# Side-chain swaps in a minibinder against MobC

A tryptophan, with its broad indole ring, was the most distinctive residue at this site on the plasmid mobilization relaxosome protein MobC from Bacillota. It lay on a largely helical surface, faced by two helices of a 75-residue minibinder.

Target sequence: MTNRERNIQINFRVNEQERDLIYKKMHESDVKNLGAYLRKMAIDGQIFKLDNSPLREMNTNMSRFSSNLNQIAKRVNSTDTIYTEDIQEMKEMMVKIWQSQKYILSKLP

Starting binder: SSIIEFIRELAKEFFDFVKEDEEFMFVSILSILKNLIKNNVPEEERKKIVEEFEELFVEKGGFDPEIFREVFKDL

A model of the two together, with the target as the first chain:
Amino acid sequence: MTNRERNIQINFRVNEQERDLIYKKMHESDVKNLGAYLRKMAIDGQIFKLDNSPLREMNTNMSRFSSNLNQIAKRVNSTDTIYTEDIQEMKEMMVKIWQSQKYILSKLP
Amino acid sequence: SSIIEFIRELAKEFFDFVKEDEEFMFVSILSILKNLIKNNVPEEERKKIVEEFEELFVEKGGFDPEIFREVFKDL
């Protein structure tokens, strides 16, 4: 009989996205054994109360940007015309949103 | 049509602004383009414009084809 040092099971469930992220993180760390990775992270890792406000702000900014683009698209679709003002408005929004997003990204670890 | 040209112009501007190593921004702009196509482009014209975007972002831009495919799979 094989003498096993690890004879206790811990079970938990993940969904497909969680599984893929765990394996991605494991491979980025150059770790090939899932059990070893999970033990290392659980034992030596730290639980941080991370401030997610930058990520929420990024999502809010993109949602507002998407809504404004859809309003322009509705005008273009209903008139079958692209006005110079619509293109200029689009470009001005893009400059502002990109500057904001890059600033927010710089605040992420 | 004019709506398709608007979406093409937008995609070109997104291509100029986003870098291939900015996955969040890439997913975000692809999601915007997908929703604009879904809301404004007749179903029979969607394949052509999506192929144009794949050529732009993946073939020319070197962006991750798996991300592109995942965003557009339900269109």

Every structure and outcome here came from model prediction, not experiment. Each trial was compared with the parent sequence, the best design up to that point. Below, residues numbered up to 40 belong to the binder, and those from 58 onward to the target.

## Trial 1: S2W/E13I/E23D/M25N

Binder Ser2 had hydrogen-bonded to target Asp80, Glu13 had touched Met94, and Met25 had lain against Trp98, Gln101 and Leu105. Glu23 had no steady partner. With these swaps, the binder was predicted to bind far worse. No reliable complex emerged, and no single swap could be blamed.

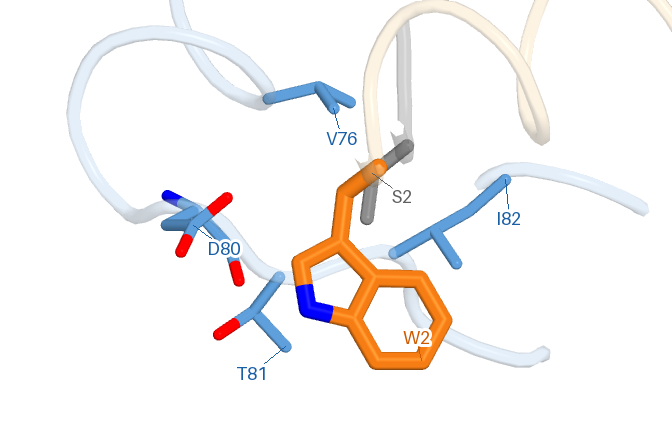
S2W beside target Asp80, Thr81 and Ile82, with the old side chain gray, the new one orange and target residues blue. In every panel, a dashed line is a polar contact in that particular model; the text goes by what most predictions agree on, which may be fewer bonds.

## Trial 2: S2P/L10K/E13W/F17Q

Alongside changes at Ser2 and Glu13, this trial replaced Leu10, which had touched target Leu69 and Met90, and Phe17, which had covered Met94, Val95 and Trp98. It yielded a far weaker predicted grip and an uncertain placement. Lysine and glutamine plausibly suited these oily surfaces poorly.

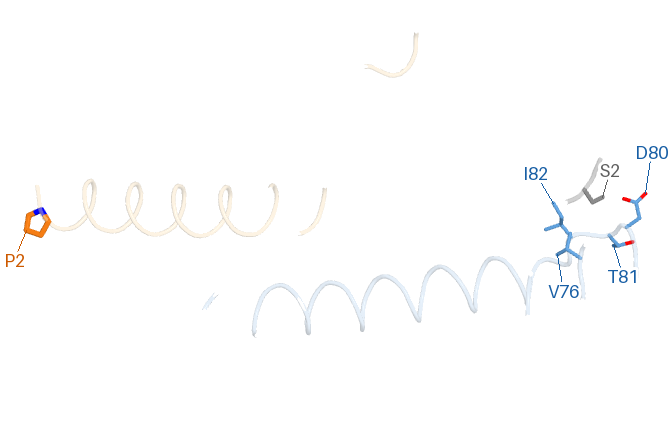
S2P, overlaid on the earlier pose, near target Asp80, Thr81 and Ile82.

## Trial 3: L10E/F17W/N40D

Leu10 and Phe17 had made nonpolar contacts, while Asn40 had only grazed target Asn70, Ala73 and Asn77. Following the swaps, modelled binding was much weaker, with no dependable pose. Burying a charge at position 10 was one possible cost.

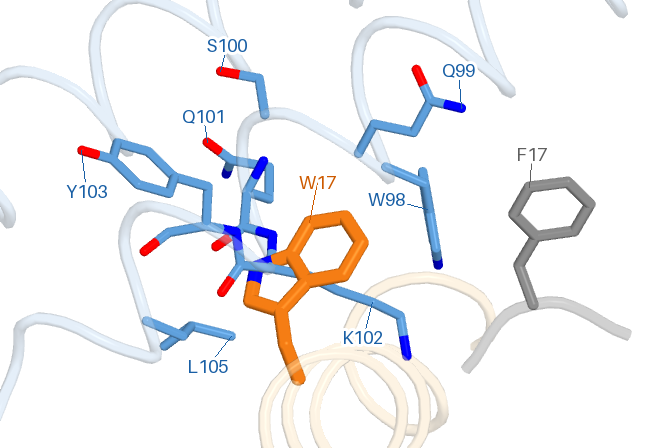
F17W, overlaid on the earlier pose, with target Trp98, Gln101 and Lys102.

## Trial 4: F17M

Phe17 had spanned target Met94, Val95 and Trp98. For this variant, predicted affinity held about steady, and the parent sequence stayed. Met17 touched Lys91 and Met94 instead, suggesting that a flexible nonpolar chain could stand in for the ring.

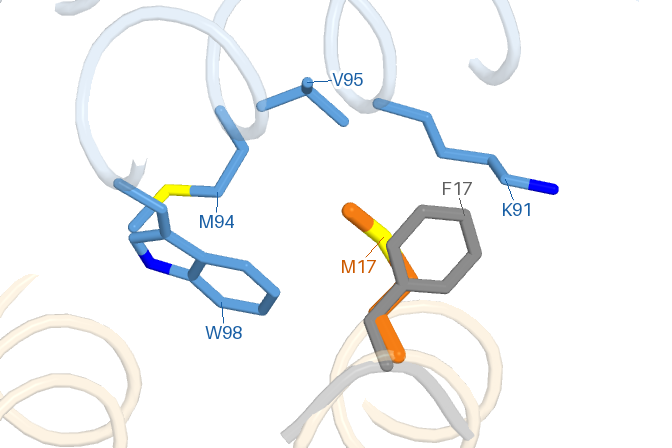
F17M, with the old binder overlaid on the new pose, near target Lys91, Met94, Val95 and Trp98.

## Trial 5: N39L

Binder Asn39 had merely brushed target Asn70. The variant was computed to bind less tightly. Leucine made equally little contact, so the local picture did not explain the decline.

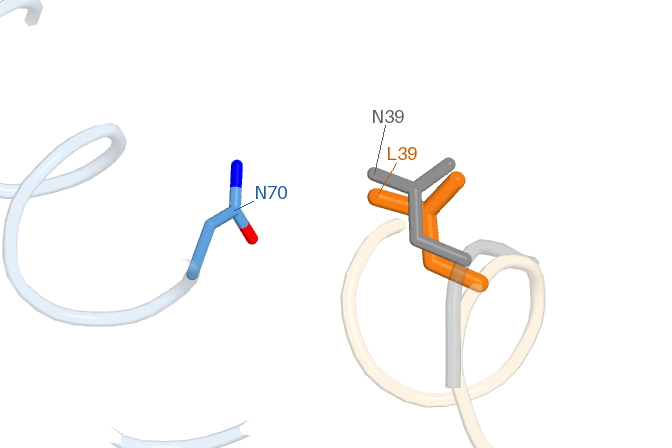
N39L beside target Asn70.

## Trial 6: M25Q

Met25 had rested on target Trp98, Gln101 and Leu105. With glutamine there, the binder was expected to bind worse. Gln25 made a backbone hydrogen bond to Gln101 but lost the packing, probably because an amide was a poor replacement for methionine's greasy tip.

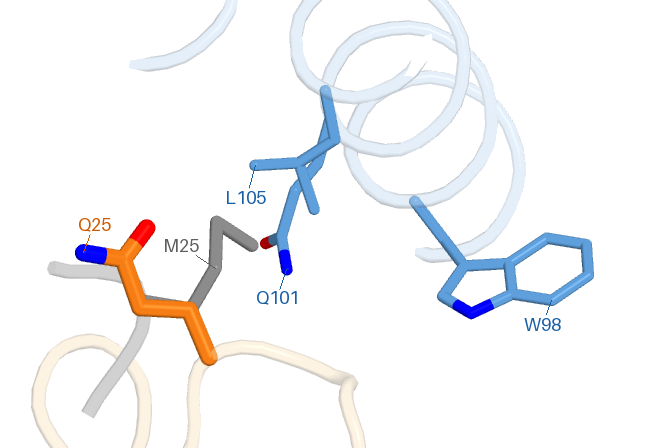
M25Q with target Trp98, Gln101 and Leu105.

## Trial 7: F6H/F14W/F17I

Phe6 had nestled among target Ile72, Ala73, Val76, Ile82, Ile87 and Met90. Phe14 had met Phe65, Met94 and Trp98, sharing the last two with Phe17. These swaps gave a much looser predicted grip and no trustworthy pose. Polar histidine may have mismatched the hydrophobic patch around position 6.

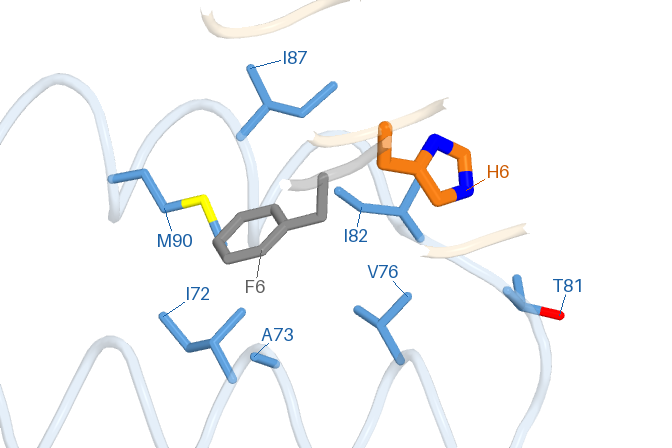
F6H amid target Ile72, Val76, Ile82, Ile87 and Met90.

## Trial 8: I3W/E13H/M25Y

Ile3 had touched target Ala73 and Val76, Glu13 had met Met94, and Met25 had reached Trp98. After the swaps, computed binding was far weaker, and the model could not place the binder reliably. Crowding by the new rings was possible but unproven.

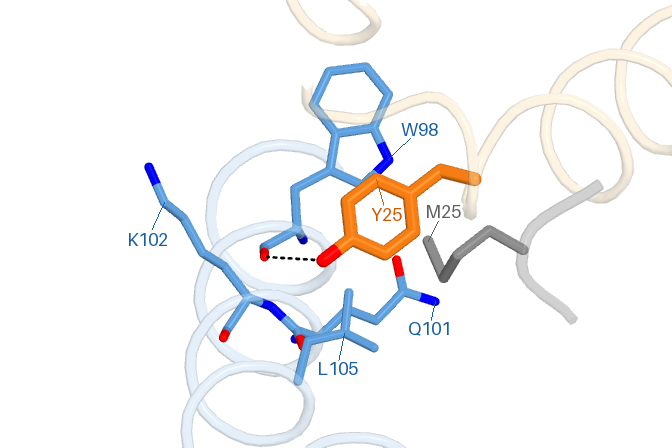
M25Y near target Trp98, Gln101, Lys102 and Leu105.

## Trial 9: F6M/L10F/F17L/F24W

Phe6, Leu10 and Phe17 had formed the first helix's nonpolar stripe, and Phe24 had touched target Met58. Predicted affinity declined sharply. Met6 lost Ile72, Ile87 and Met90, and Leu17 retained only Met94. Phe10 kept the old partners, while Trp24 added Gln101 and Leu105. Shape apparently mattered as well as hydrophobicity.

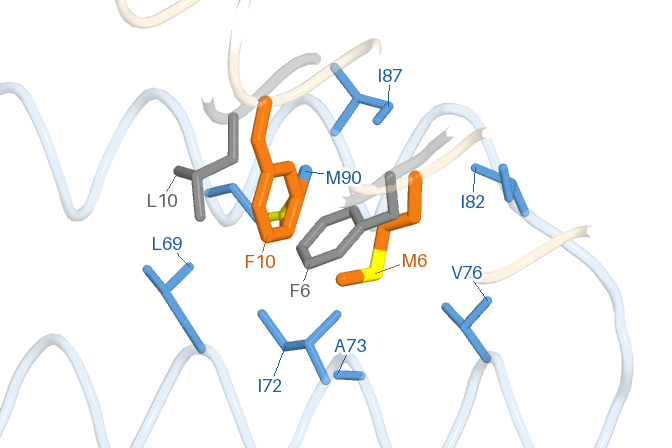
F6M/L10F near target Leu69, Ile72, Val76, Ile82 and Met90.

## Trial 10: S1M/F6L/I29W/L36Y

Ser1 had skimmed target Asp80, Phe6 had occupied its hydrophobic patch, Ile29 had touched Trp98, and Leu36 had met Asn70. The variant was modelled as binding far less tightly. Without a credible pose, the cause remained unclear.

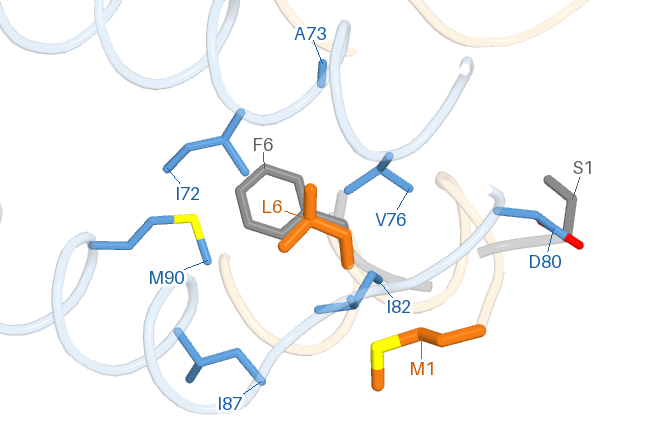
F6L/S1M near target Ile72, Val76, Asp80 and Ile82.

## Trial 11: I3D/F6Y/E9Q/E13Y

Ile3 and Phe6 had shared target Ala73 and Val76, Glu9 had grazed Ile87, Met90 and Lys91, and Glu13 had touched Met94. With these swaps, predicted binding was far worse and the pose unresolved. A carboxylate and a hydroxyl may have been costly to bury at positions 3 and 6.

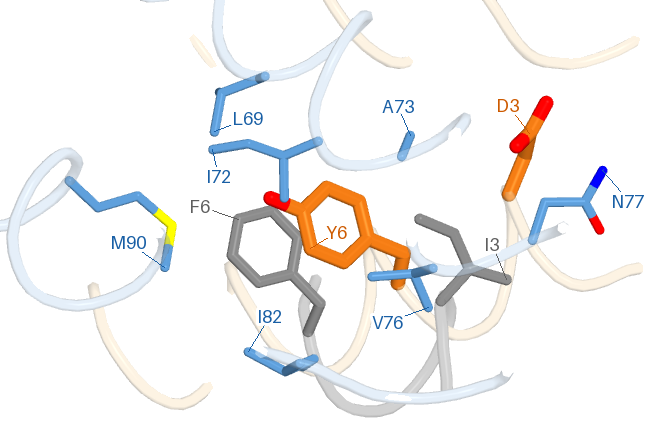
F6Y/I3D near target Ile72, Ala73, Val76 and Ile82.

## Trial 12: L36W

Leu36 had leaned on target Asn70. The swap yielded a firmer predicted grip and became the parent sequence. Trp36 packed against Leu69 and Ala73 and hydrogen-bonded to the Leu69 backbone. Reaching this nonpolar surface probably helped, although contacts also shifted elsewhere, with binder Glu20 now touching Trp98.

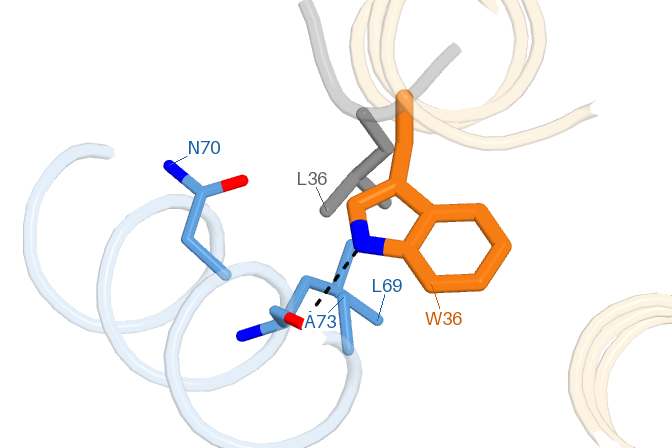
L36W with target Leu69, Asn70 and Ala73.

## Trial 13: F17W/E20K/M25W

In the new parent sequence, Phe17, Glu20 and Met25 had all touched target Trp98. Following their replacement, the binder was expected to bind much more weakly. No convincing complex formed, perhaps because two more indoles crowded that region.

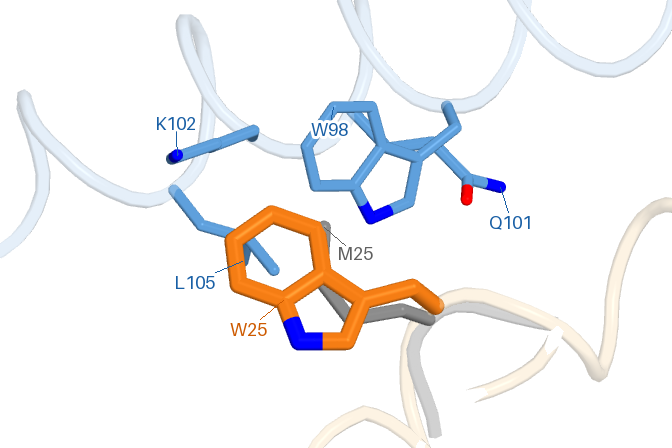
M25W near target Trp98, Gln101, Lys102 and Leu105.

## Trial 14: F17E/L33Y/W36Y

Phe17 had covered target Met94, Val95 and Trp98, Leu33 had touched Phe65, and Trp36 had met Leu69 and Ala73. Computed affinity fell steeply, leaving the pose uncertain. A charge on the oily surface beneath position 17 was a plausible contributor.

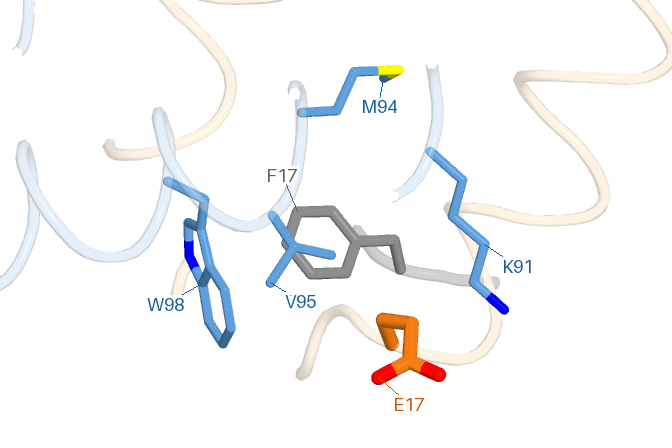
F17E near target Lys91, Met94, Val95 and Trp98.

## Trial 15: F6L/L10F/E13V

Phe6 had contacted target Leu69, Ile72, Ile82 and Ile87, Leu10 had touched Met90 and Met94, and Glu13 had formed a salt bridge with Lys91. The variant was predicted to bind less tightly. Phe10 added Phe65 and Leu69, but Leu6 shifted away from Ile82 and Ile87, and Val13 could not pair with lysine's charge. Those losses may have outweighed the gains.

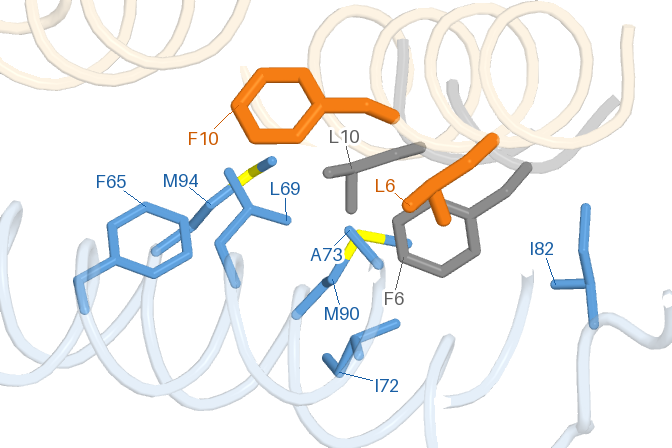
F6L/L10F among target Phe65, Leu69, Ile72, Met90 and Met94.

## Trial 16: S28F/W36V/N40Y

Ser28 had scarcely reached target Met62 and Gln101, Trp36 had lain on Leu69 and Ala73, and Asn40 had brushed Asn70 and Ala73. With these swaps, the binder was predicted to bind better, and all three were carried forward. Phe28 contacted Met62, Phe65, Met94 and Ile97, and Val36 kept Leu69. Tyr40 hydrogen-bonded to Asn70 and packed along Ala73, Lys74 and Asn77. The two rings probably engaged underused surface, though neither was isolated here.

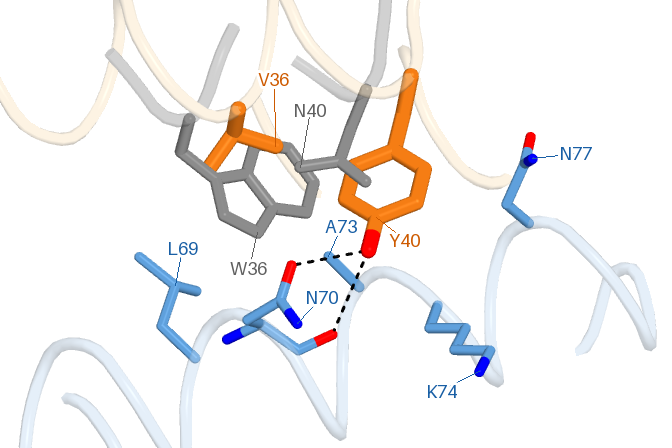
N40Y/W36V with target Leu69, Asn70, Ala73, Lys74 and Asn77.

## Trial 17: F28M

Phe28 had bridged target Met62, Phe65, Met94 and Ile97. Methionine gave a looser modelled grip. It retained these partners except Phe65, suggesting that the ring's breadth or its aromatic contact had been useful.

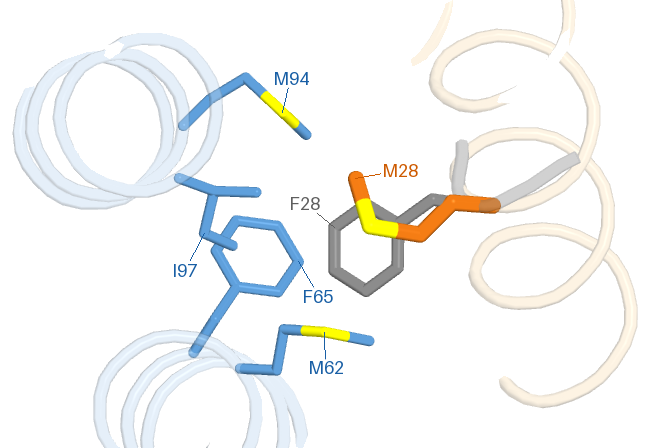
F28M amid target Met62, Phe65, Met94 and Ile97.

## Trial 18: S2E/F28E/I32W

Ser2 had hydrogen-bonded to target Asp80, Phe28 had occupied the patch around Met62 and Phe65, and Ile32 had touched Phe65 and Leu69. Following the swaps, predicted binding was weaker. Glu2 kept a backbone bond to Asp80, Glu28 retained only Met62, and Trp32 met Met62, Phe65 and Met94. The indole may have compensated only partly for a charge replacing Phe28.

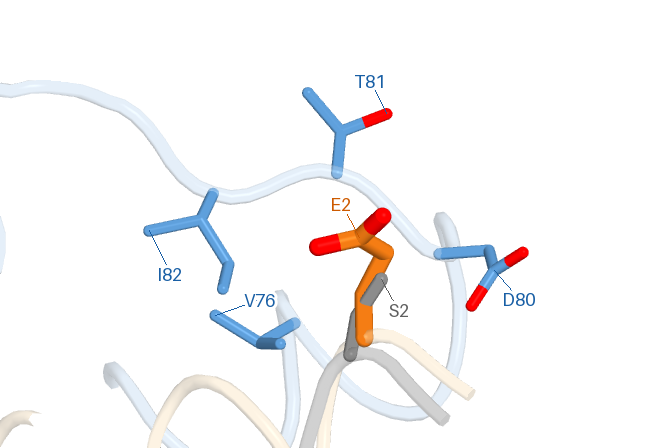
S2E beside target Asp80, Thr81 and Ile82.

## Trial 19: S2A/F14L/D21M/M25L

Ser2 had hydrogen-bonded to target Asp80, and Asp21 to Gln101. Phe14 had touched Phe65, Met90 and Met94, and Met25 had met Met94, Ile97 and Trp98. Predicted affinity improved, and this variant became the parent sequence. Ala2 preserved the backbone bond to Asp80, while Leu14 kept only Met94. Met21 took over Met25's former partners, and Leu25 settled against Met58, Met62, Ile97 and Gln101. Broader nonpolar coverage was a likely reason, but the credit could not be divided.

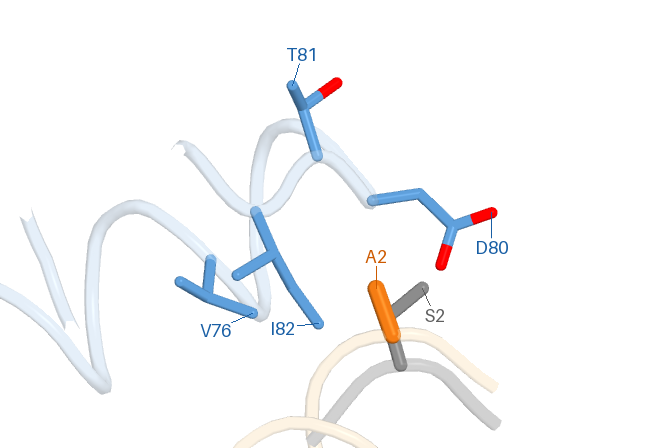
S2A beside target Asp80, Thr81 and Ile82.

## The final design

The best design came from trial 19 and carried S2A/F14L/D21M/M25L/S28F/L36V/N40Y. It had a confidently modelled interface and was predicted to bind far better than the starting binder.

Final binder: SAIIEFIRELAKELFDFVKEMEEFLFVFILSILKNVIKNYVPEEERKKIVEEFEELFVEKGGFDPEIFREVFKDL

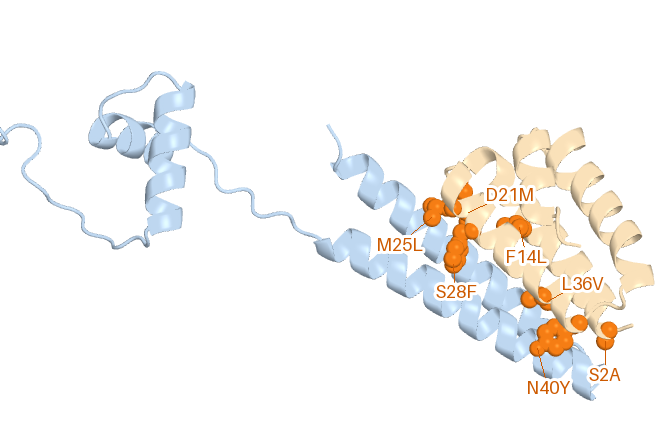
The final complex, with the target pale blue, the binder pale orange and side chains differing from the start as orange spheres.

## What the target wanted

The predictions favored a long, well-fitted hydrophobic face. On the first helix, Phe6 met target Leu69, Ile72, Ile82 and Ile87, Leu10 covered Met90 and Met94, and position 17 accepted phenylalanine or methionine. Met21 and Leu25 extended the nonpolar surface across target Trp98, Ile97 and Met62. On the second helix, phenylalanine was preferred to methionine at 28, Ile32 met Phe65, and a small Val36 beside Tyr40 covered the stretch from Leu69 to Asn77. Polar links sat at the margins, including a small residue's backbone at position 2 bonding to target Asp80, and Glu13 pairing with Lys91.

The predictions argued against glutamine at 25 and leucine at 39. More tentatively, since these swaps came in groups, they disfavored replacing Phe6, placing charges at 3, 10, 17 or 28, and crowding large rings around the target's Trp98.